# Mutations at the interface of a nanobody and a Vulgatibacter response regulator

The target is a two-component response regulator from Vulgatibacter: MHRHRVLLLEDEPELAELLIELLADLSYEVERAATMSEALSSLSKSTPCAIVADLTLPDVARADVVTRLRTRSKGASIVLMSAISSQDLEALGKREGVDGVIAKPFDLEHFERSIVLACRHEAREEAESEAEQQNV

The starting binder is a nanobody (VHH) of 118 residues: QVQLVETGGGLVQAGGSLRLSCATSGFTVSDYVSGWYRQAPGKERELVASIYRKGLTQYADSVKGRFTISRDNAKNTISLEMNSLKPDDTAVYYCNIQSFRGGYTSNWGQGTQVTVSS

Co-folded model of the target and the binder:
Amino acid sequence: MHRHRVLLLEDEPELAELLIELLADLSYEVERAATMSEALSSLSKSTPCAIVADLTLPDVARADVVTRLRTRSKGASIVLMSAISSQDLEALGKREGVDGVIAKPFDLEHFERSIVLACRHEAREEAESEAEQQNV
Amino acid sequence: QVQLVETGGGLVQAGGSLRLSCATSGFTVSDYVSGWYRQAPGKERELVASIYRKGLTQYADSVKGRFTISRDNAKNTISLEMNSLKPDDTAVYYCNIQSFRGGYTSNWGQGTQVTVSS
């Protein structure tokens, strides 16, 4: 059995622990980065199927989060998380061209759908056929 | 049999308070993600508060500082304390319990009306 990997970029420990548990319930392997610097270091070593990134981080301005991740993401999907309004987050996500957004508080169905879709887009781009199908 | 029953709704003046309660049966509420949603006439249902399996809570911006979600694991109840109520809080309020374990599941109550008059 092969599990897809998600890079979780979240500096708040309690929320990070929750998100790791939820992603594990969905059968993902999770690497956590508490800072942008840690996330970029991880991305230099391997490419996850998706990066789930909070917009509030200690070492990067909110406006720069996506740009910084893209320097090393190598086509990994990006899903943003934020407590800003759903409308503002959707608009930001569209402007930055990310693969999904998750407003806080979040519904588990939306959380699952966002991650599954993000990882499916990466798998298709890597030309993997019939591998690890959770949604078909 | 799995059931969620909301109580505590009613009519209240602006600035007032209400406490909603959701009695659950057939669940161990601490194993689930629990939430309160609301739906005003002509609007989509919105999530206003969540309490997660380890007790972390999150709130929509429109209710932060005014609403408090809590869970009583011994009584299998989920509560929403609503303070400083505004006419815009008028809606049917639903409790909801979700989990990924054994596949995605979502269970809803029947709802309780909250009406805030000016």
């Amino acid at each position: 059995m092969h599990r897809h990997r998600v890079l979780l970029l979240e500096d708040e420990p309690e929320l990070a622990e929750l998100l790791i548990e939820l992603l594990a319930d969905l059968s993902y392997e999770v690497e956590r980065a508490a800072t942008m610097s840690e996330a970029l270091s991880s991305l230099s070593k391997s490419t996850p199927c998706a990066i789930v990134a909070d917009l509030t981080l200690p070492d990067v301005a909110r406006a720069d989060v996506v740009t910084r991740l893209r320097t090393r993401s190598k086509g990994a999907s990006i899903v943003l998380m934020s407590a800003i309004s759903s409308q503002d987050l959707e608009a930001l996500g569209k402007r930055e061209g990310v693969d999904g957004v998750i407003a806080k508080p979040f519904d588990l169905e939306h959380f699952e759908r966002s991650i599954v879709l993000a990882c499916r887009h990466e798998a298709r781009e890597e030309a993997e056929s019939e591998a690890e199908q959770q949604n078909v | 049999q799995v059931q969620l029953v909301e109580t505590g709704g009613g009519l209240v003046q602006a600035g007032g308070s209400l406490r909603l309660s959701c009695a659950t049966s057939g669940f161990t509420v601490s194993d689930y993600v629990s939430g309160w949603y609301r739906q005003a006439p002509g609007k989509e249902r919105e999530l206003v508060a969540s309490i997660y399996r380890k007790g972390l809570t999150q709130y929509a911006d429109s209710v932060k500082g005014r609403f408090t979600i809590s869970r009583d694991n011994a009584k299998n109840t989920i509560s929403l304390e609503m303070n400083s109520l505004k006419p815009d809080d008028t809606a049917v309020y639903y409790c909801n319990i979700q989990s990924f374990r054994g596949g995605y599941t979502s269970n809803w109550g029947q709802g309780t009306q909250v009406t805030v008059s000016s």

The site combines hydrophobic and acidic surfaces. The target's helices present L15, L18, L22, L26, L108 and F111 among the carboxylates of E14, E17, E21, D25, E109 and E112, and a target loop adds K104, P105, F106 and D107. The nanobody meets them mainly through CDR2 and CDR3. Residues are numbered sequentially along each chain, not by an antibody scheme.

All structures and binding effects described here are computed, and none is measured. Each mutant is made from, and compared with, the best design so far, called the template.

## R53H

Here R53H, in CDR2, is examined. Predicted binding is enhanced, and the mutant becomes the template. Arginine forms salt bridges with target E21 and D25, whereas histidine makes only a hydrogen bond to E21. The contacts do not explain the gain, but it suggests that this position needs no salt bridge despite its acidic neighbours.

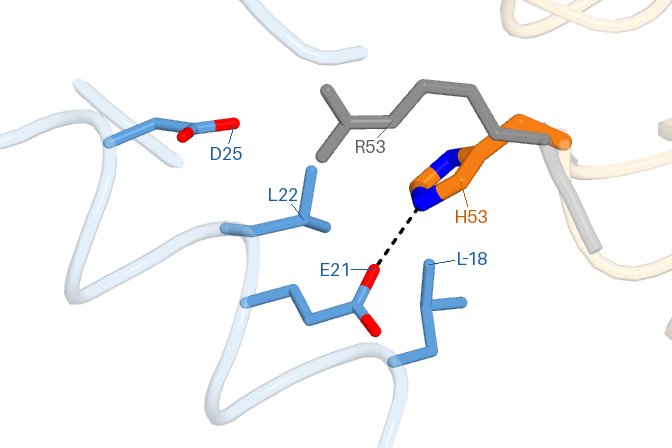
R53H beside target L18, E21, L22 and D25, with the old side chain gray, the new one orange and target residues blue. The close-ups each come from a single predicted structure, whose polar contacts are dashed; only those that persist from model to model count as bonds in the text.

## F100Y and Y104F

For F100Y with Y104F, both in CDR3, binding is expected to fall. F100 lies among target L22, D25, L26, L108, F111 and E112. Tyrosine gains a hydrogen bond to target E21 but loses L26, F111 and E112. Binder position 104 keeps its contacts with target L108 and E109, so suspicion falls on position 100, although the pair does not separate the two effects.

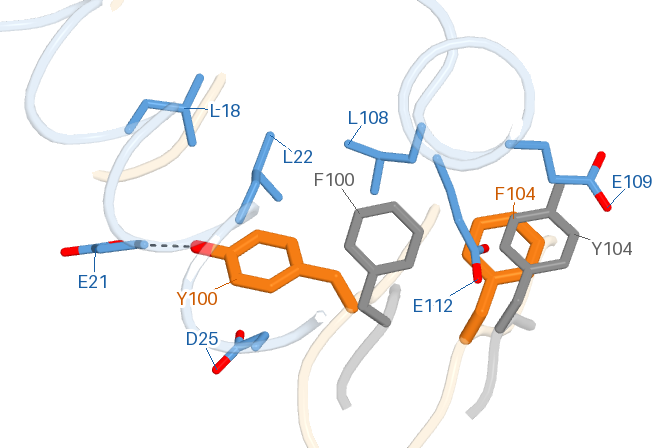
F100Y and Y104F with target E21, L22, D25, L108 and E109.

## Q98Y and Y104F

Prediction places Q98Y with Y104F far below the template. Tyrosine at 98 still touches target L108 but lacks glutamine's hydrogen bond to its backbone, and F104 shifts from target L108 and E109 to L26 and E112. Among other losses, binder Y52 gives up a hydrogen bond to the backbone of target F106, suggesting a disturbance that spreads beyond CDR3.

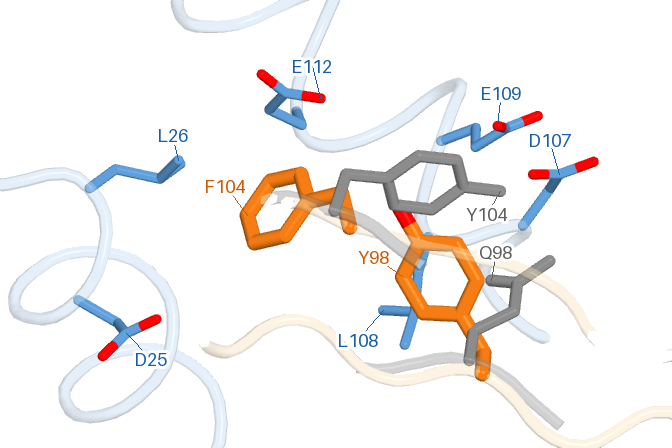
Q98Y and Y104F with target L26, D107, L108, E109 and E112.

## H53L and K54R

Here H53L and K54R are examined together. They enhance predicted binding, and both pass into the template. Leucine trades histidine's hydrogen bond for packing against target L18 and E21. Arginine preserves lysine's salt bridges to target E17 and E21, though not its packing against E17. Binder R101 also gains a salt bridge to target E21, and binder L47 a contact with target D107. A hydrophobic residue beside a cation plausibly suits this mixed surface, but neither mutation can be credited alone.

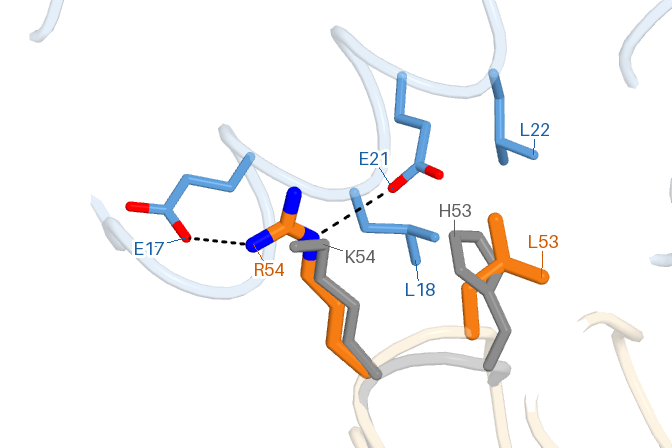
H53L and K54R with target E17, L18, E21 and L22.

## F100Y

For F100Y alone, binding is expected to fall sharply. Tyrosine retains target L22 and L108 but loses D25, L26, F111 and E112. The only chemical difference is a hydroxyl, which probably keeps the ring from settling into this largely hydrophobic pocket, through either its bulk or its polarity.

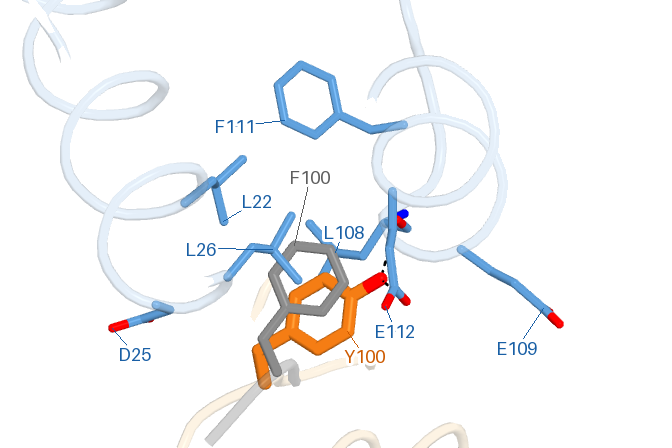
F100Y with target L22, D25, L26, L108, F111 and E112.

## R54Y and F100T

The calculation puts R54Y with F100T far below the template. No reliable bound arrangement emerges, so the new contacts are unknown. The pair removes both the charge that engages target E17 and E21 and the ring that reaches L26 and F111, and either loss could matter.

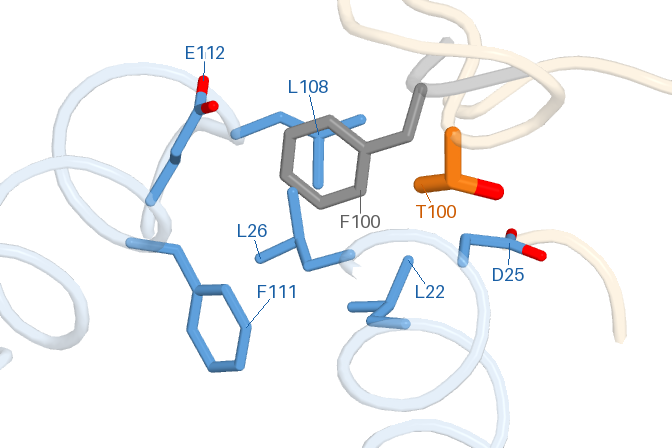
F100T laid onto the template's pose, with target L22, L26, L108 and F111.

## Q98E and F100Y

Here Q98E accompanies F100Y, and predicted binding is greatly diminished. Glutamate keeps the hydrogen bond to the backbone of target L108 but brings a negative charge close to target D107. Y100 forms hydrogen bonds to the target backbone at L108 and E112 while losing D25 and F111, and binder Y37 and L47 both lose target D107. The new bonds apparently cannot offset the likely repulsion and altered packing.

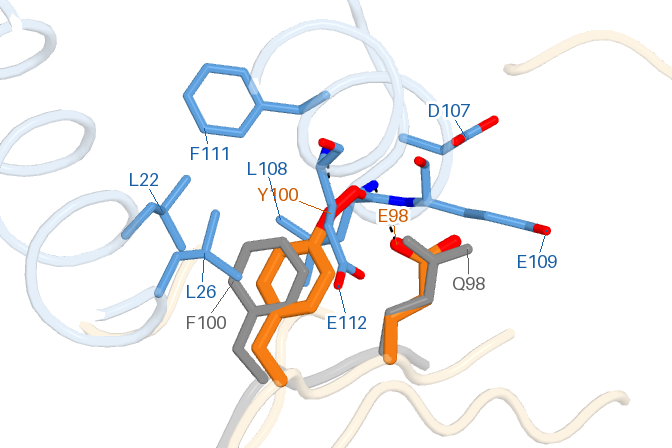
Q98E and F100Y with target L22, L26, D107, L108, F111 and E112.

## R54K and S99G

For R54K with S99G, a steep fall in binding is expected. Lysine keeps the salt bridge to target E21 but not that to E17, while binder position 99 only grazes target L108 before and after. These small differences hardly account for so large an effect. Glycine may loosen CDR3, but its contribution is not isolated.

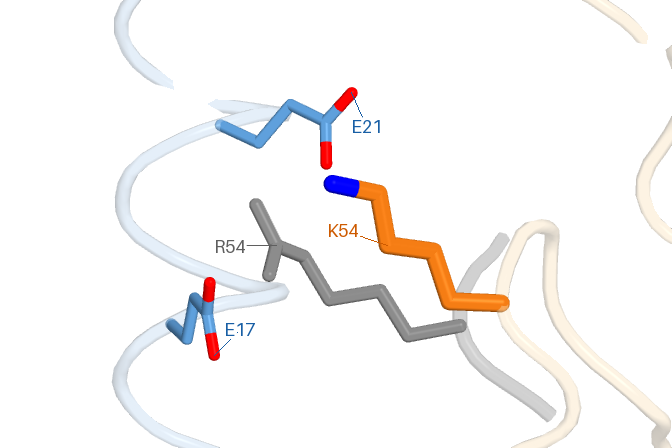
R54K with target E17 and E21.

## L56V and F100H

Modelling places L56V with F100H below the template. Valine touches target E14 and L18 where leucine touches L15. Histidine keeps target L22, D25 and L108 but misses L26, F111 and E112. The smaller, more polar ring probably fills the pocket less well, although valine may share the cost. Contacts gained elsewhere, such as binder D61 with target A83, do not compensate.

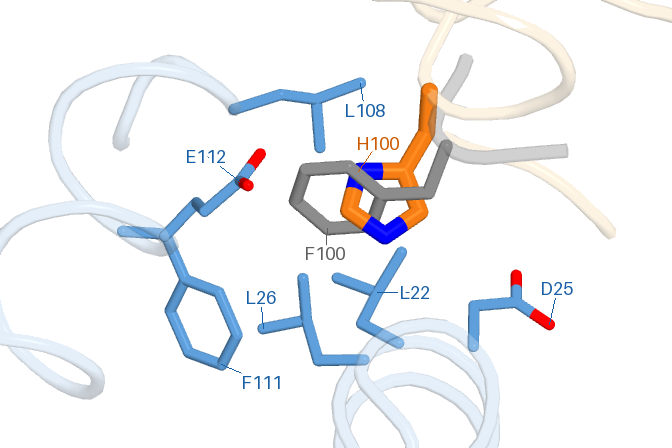
F100H with target L22, D25, L26, L108, F111 and E112.

## Y52L

Here Y52L, in CDR2, is examined alone. It greatly diminishes predicted binding. Tyrosine rests against target L18 and F106 and forms a hydrogen bond to the F106 backbone, whereas leucine retains only L18. Binder Q58 picks up both kinds of contact with target F106 without rescuing the mutant. Hydrophobicity alone seems insufficient at position 52.

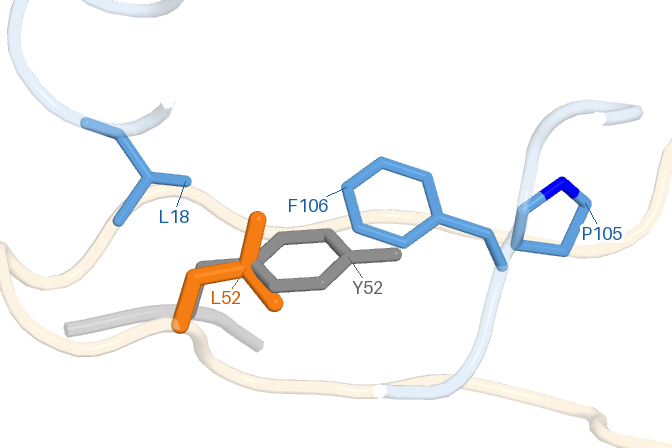
Y52L with target L18, P105 and F106.

## Q98M and Y104L

For Q98M with Y104L, binding is expected to drop a long way. The complex is too uncertain for contacts to be assigned. Methionine lacks the amide that bonds to the backbone of target L108, and leucine lacks the broad ring that covers L108 and E109, so both mutations may weaken the modelled hold on this helix.

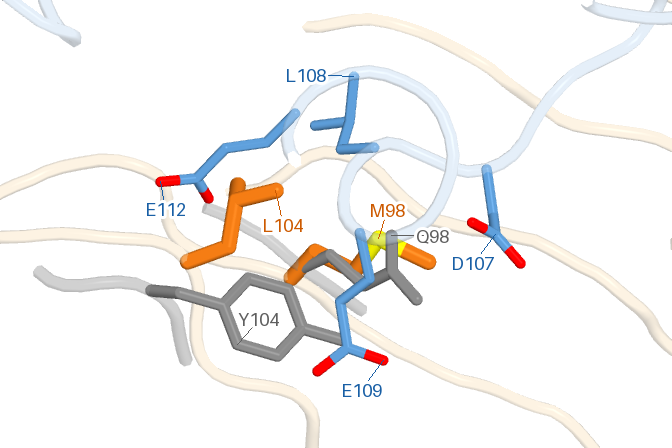
Q98M and Y104L with target D107, L108, E109 and E112.

## S50R and Y104D

S50R with Y104D is computed to lie far below the template, with no dependable binding geometry. S50 only brushes target P105 and F106, and there may be too little room for arginine. Aspartate at 104 would replace aromatic packing with a negative charge near target E109. Crowding and repulsion are both plausible causes.

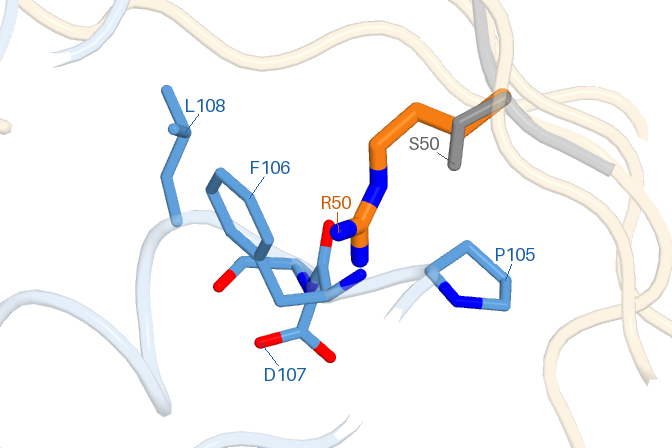
S50R laid onto the template's pose, with target P105, F106, D107 and L108.

## Y52E

Here Y52E is examined. Predicted binding is much diminished, and the nanobody cannot be placed with confidence. Glutamate removes the ring that spans target L18 and F106, and its carboxylate is presumably ill suited to a hydrophobic patch near target E21.

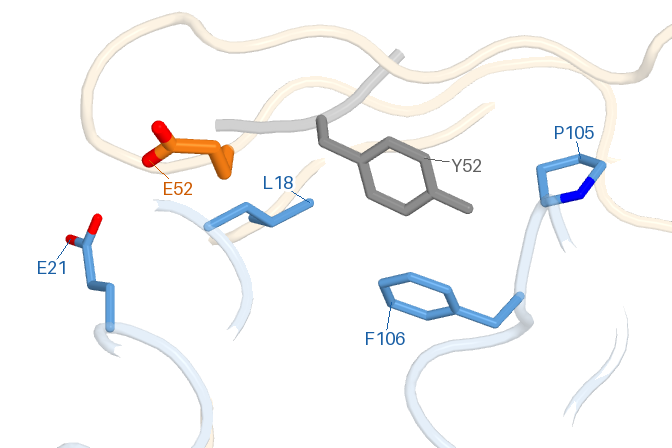
Y52E with target L18, E21, P105 and F106.

## T57I and Q58M

For T57I with Q58M, both in CDR2, binding is expected to rise, and the pair is carried into the template. Methionine keeps glutamine's contacts with target K104 and P105 and adds F106, as suits a flexible, nonpolar chain. Binder Y37 and L47 meanwhile lose their contacts with target D107. Position 57 makes no persistent target contact in either form, so M58 offers the likelier explanation, although an indirect effect of I57 is possible.

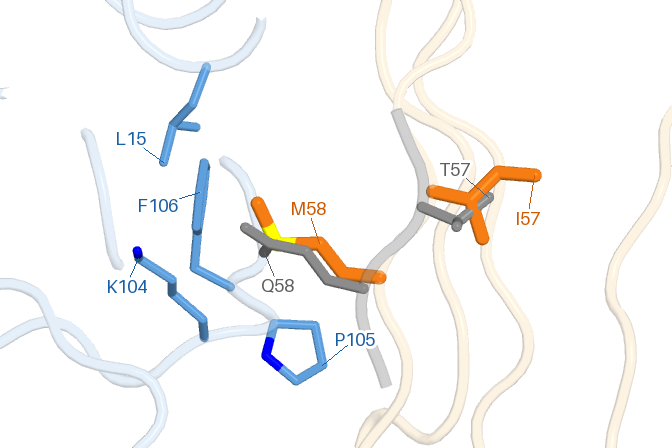
T57I and Q58M with target L15, K104, P105 and F106.

## Y52G

Prediction sets Y52G far below the new template and yields no well-defined complex. Glycine has no side chain to replace tyrosine's packing against target L18 and F106 or its hydrogen bond to the F106 backbone. It may also make CDR2 more mobile.

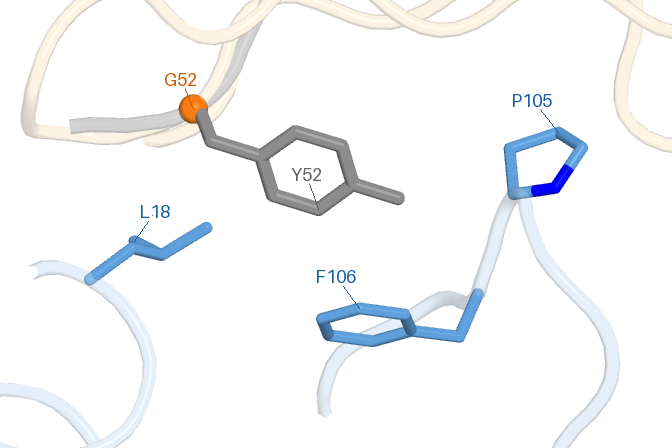
Y52G laid onto the template's pose, with target L18, P105 and F106.

## S50D

Here S50D is examined, and modelled binding is diminished. Serine lightly contacts target P105 and F106, and aspartate just reaches F106. The contacts explain little, but the cost may come from partly burying a charge beside nonpolar residues.

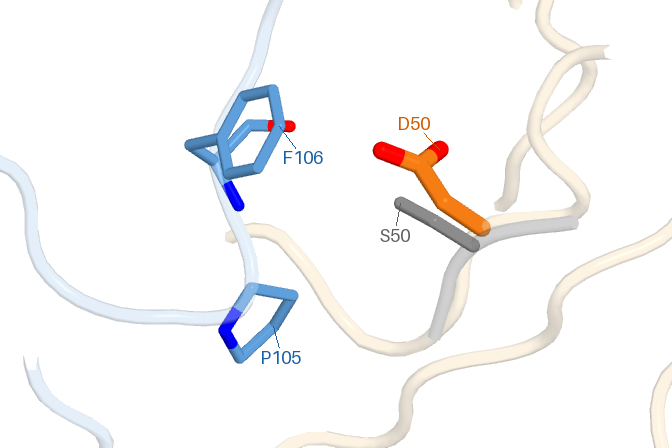
S50D with target P105 and F106.

## Y52L and S99D

For Y52L with S99D, binding is expected to fall markedly, and the bound orientation is left uncertain. Leucine again removes the ring and hydroxyl that engage target F106, a change already costly on an earlier template. S99 scarcely meets target L108, and the separate effect of aspartate there is unknown.

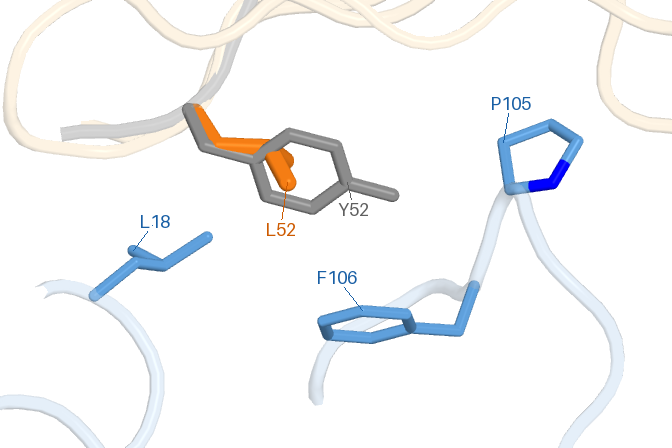
Y52L laid onto the template's pose, with target L18, P105 and F106.

## L53R and S99G

The calculation places L53R with S99G below the template. Arginine gains a salt bridge to target D25 but gives up leucine's packing against L18 and E21, while binder position 99 stays at the fringe of target L108. The result agrees with R53H in suggesting that arginine is not preferred at 53, although glycine may contribute.

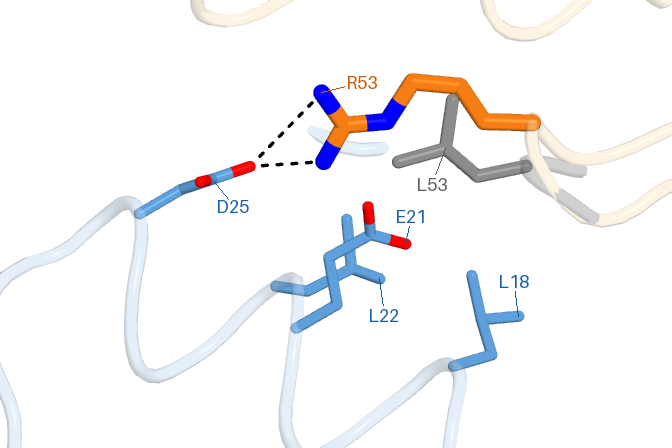
L53R with target L18, E21, L22 and D25.

## R53L, K54R, T57I and Q58M together

The best design is the template established by T57I and Q58M, which also carries R53L and K54R relative to the start. It is predicted to bind far better than the starting nanobody, and its interface is modelled with confidence.

Its sequence is: QVQLVETGGGLVQAGGSLRLSCATSGFTVSDYVSGWYRQAPGKERELVASIYLRGLIMYADSVKGRFTISRDNAKNTISLEMNSLKPDDTAVYYCNIQSFRGGYTSNWGQGTQVTVSS

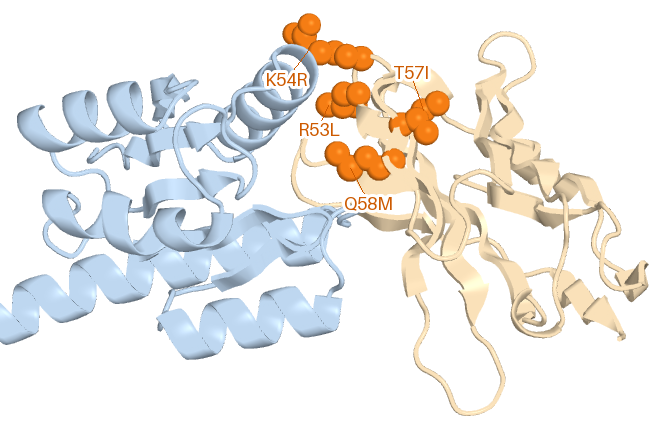
The whole final complex, with the target pale blue, the binder pale orange and the side chains that differ from the start as orange spheres.

The predictions favor a binder that covers the target's hydrophobic residues and forms hydrogen bonds to the backbone beside them. Single mutations support two anchors most clearly: phenylalanine at 100, seated among target L22, L26, L108 and F111, and tyrosine at 52, spanning target L18 and F106 and bonding to the F106 backbone. Paired mutations suggest keeping glutamine at 98 for the backbone of target L108 and tyrosine at 104 for packing against L108 and E109.

Around these anchors, the favored design has nonpolar side chains, with L53 and L56 against target L18 and M58 along the target loop from K104 to F106. Its positive charges at R54 and R101 meet target E21, and R101 also reaches D25.

The predictions disfavor a hydroxyl on the ring at 100, loss of the tyrosine at 52 and aspartate at 50. Less directly, they argue against smaller polar residues at 100, arginine at 50, glycine at 99 and acidic side chains near target D107 and E109. An available salt bridge is not reason enough to choose a charged residue, since at position 53 arginine reaches the target's acids and is still not the predicted preference.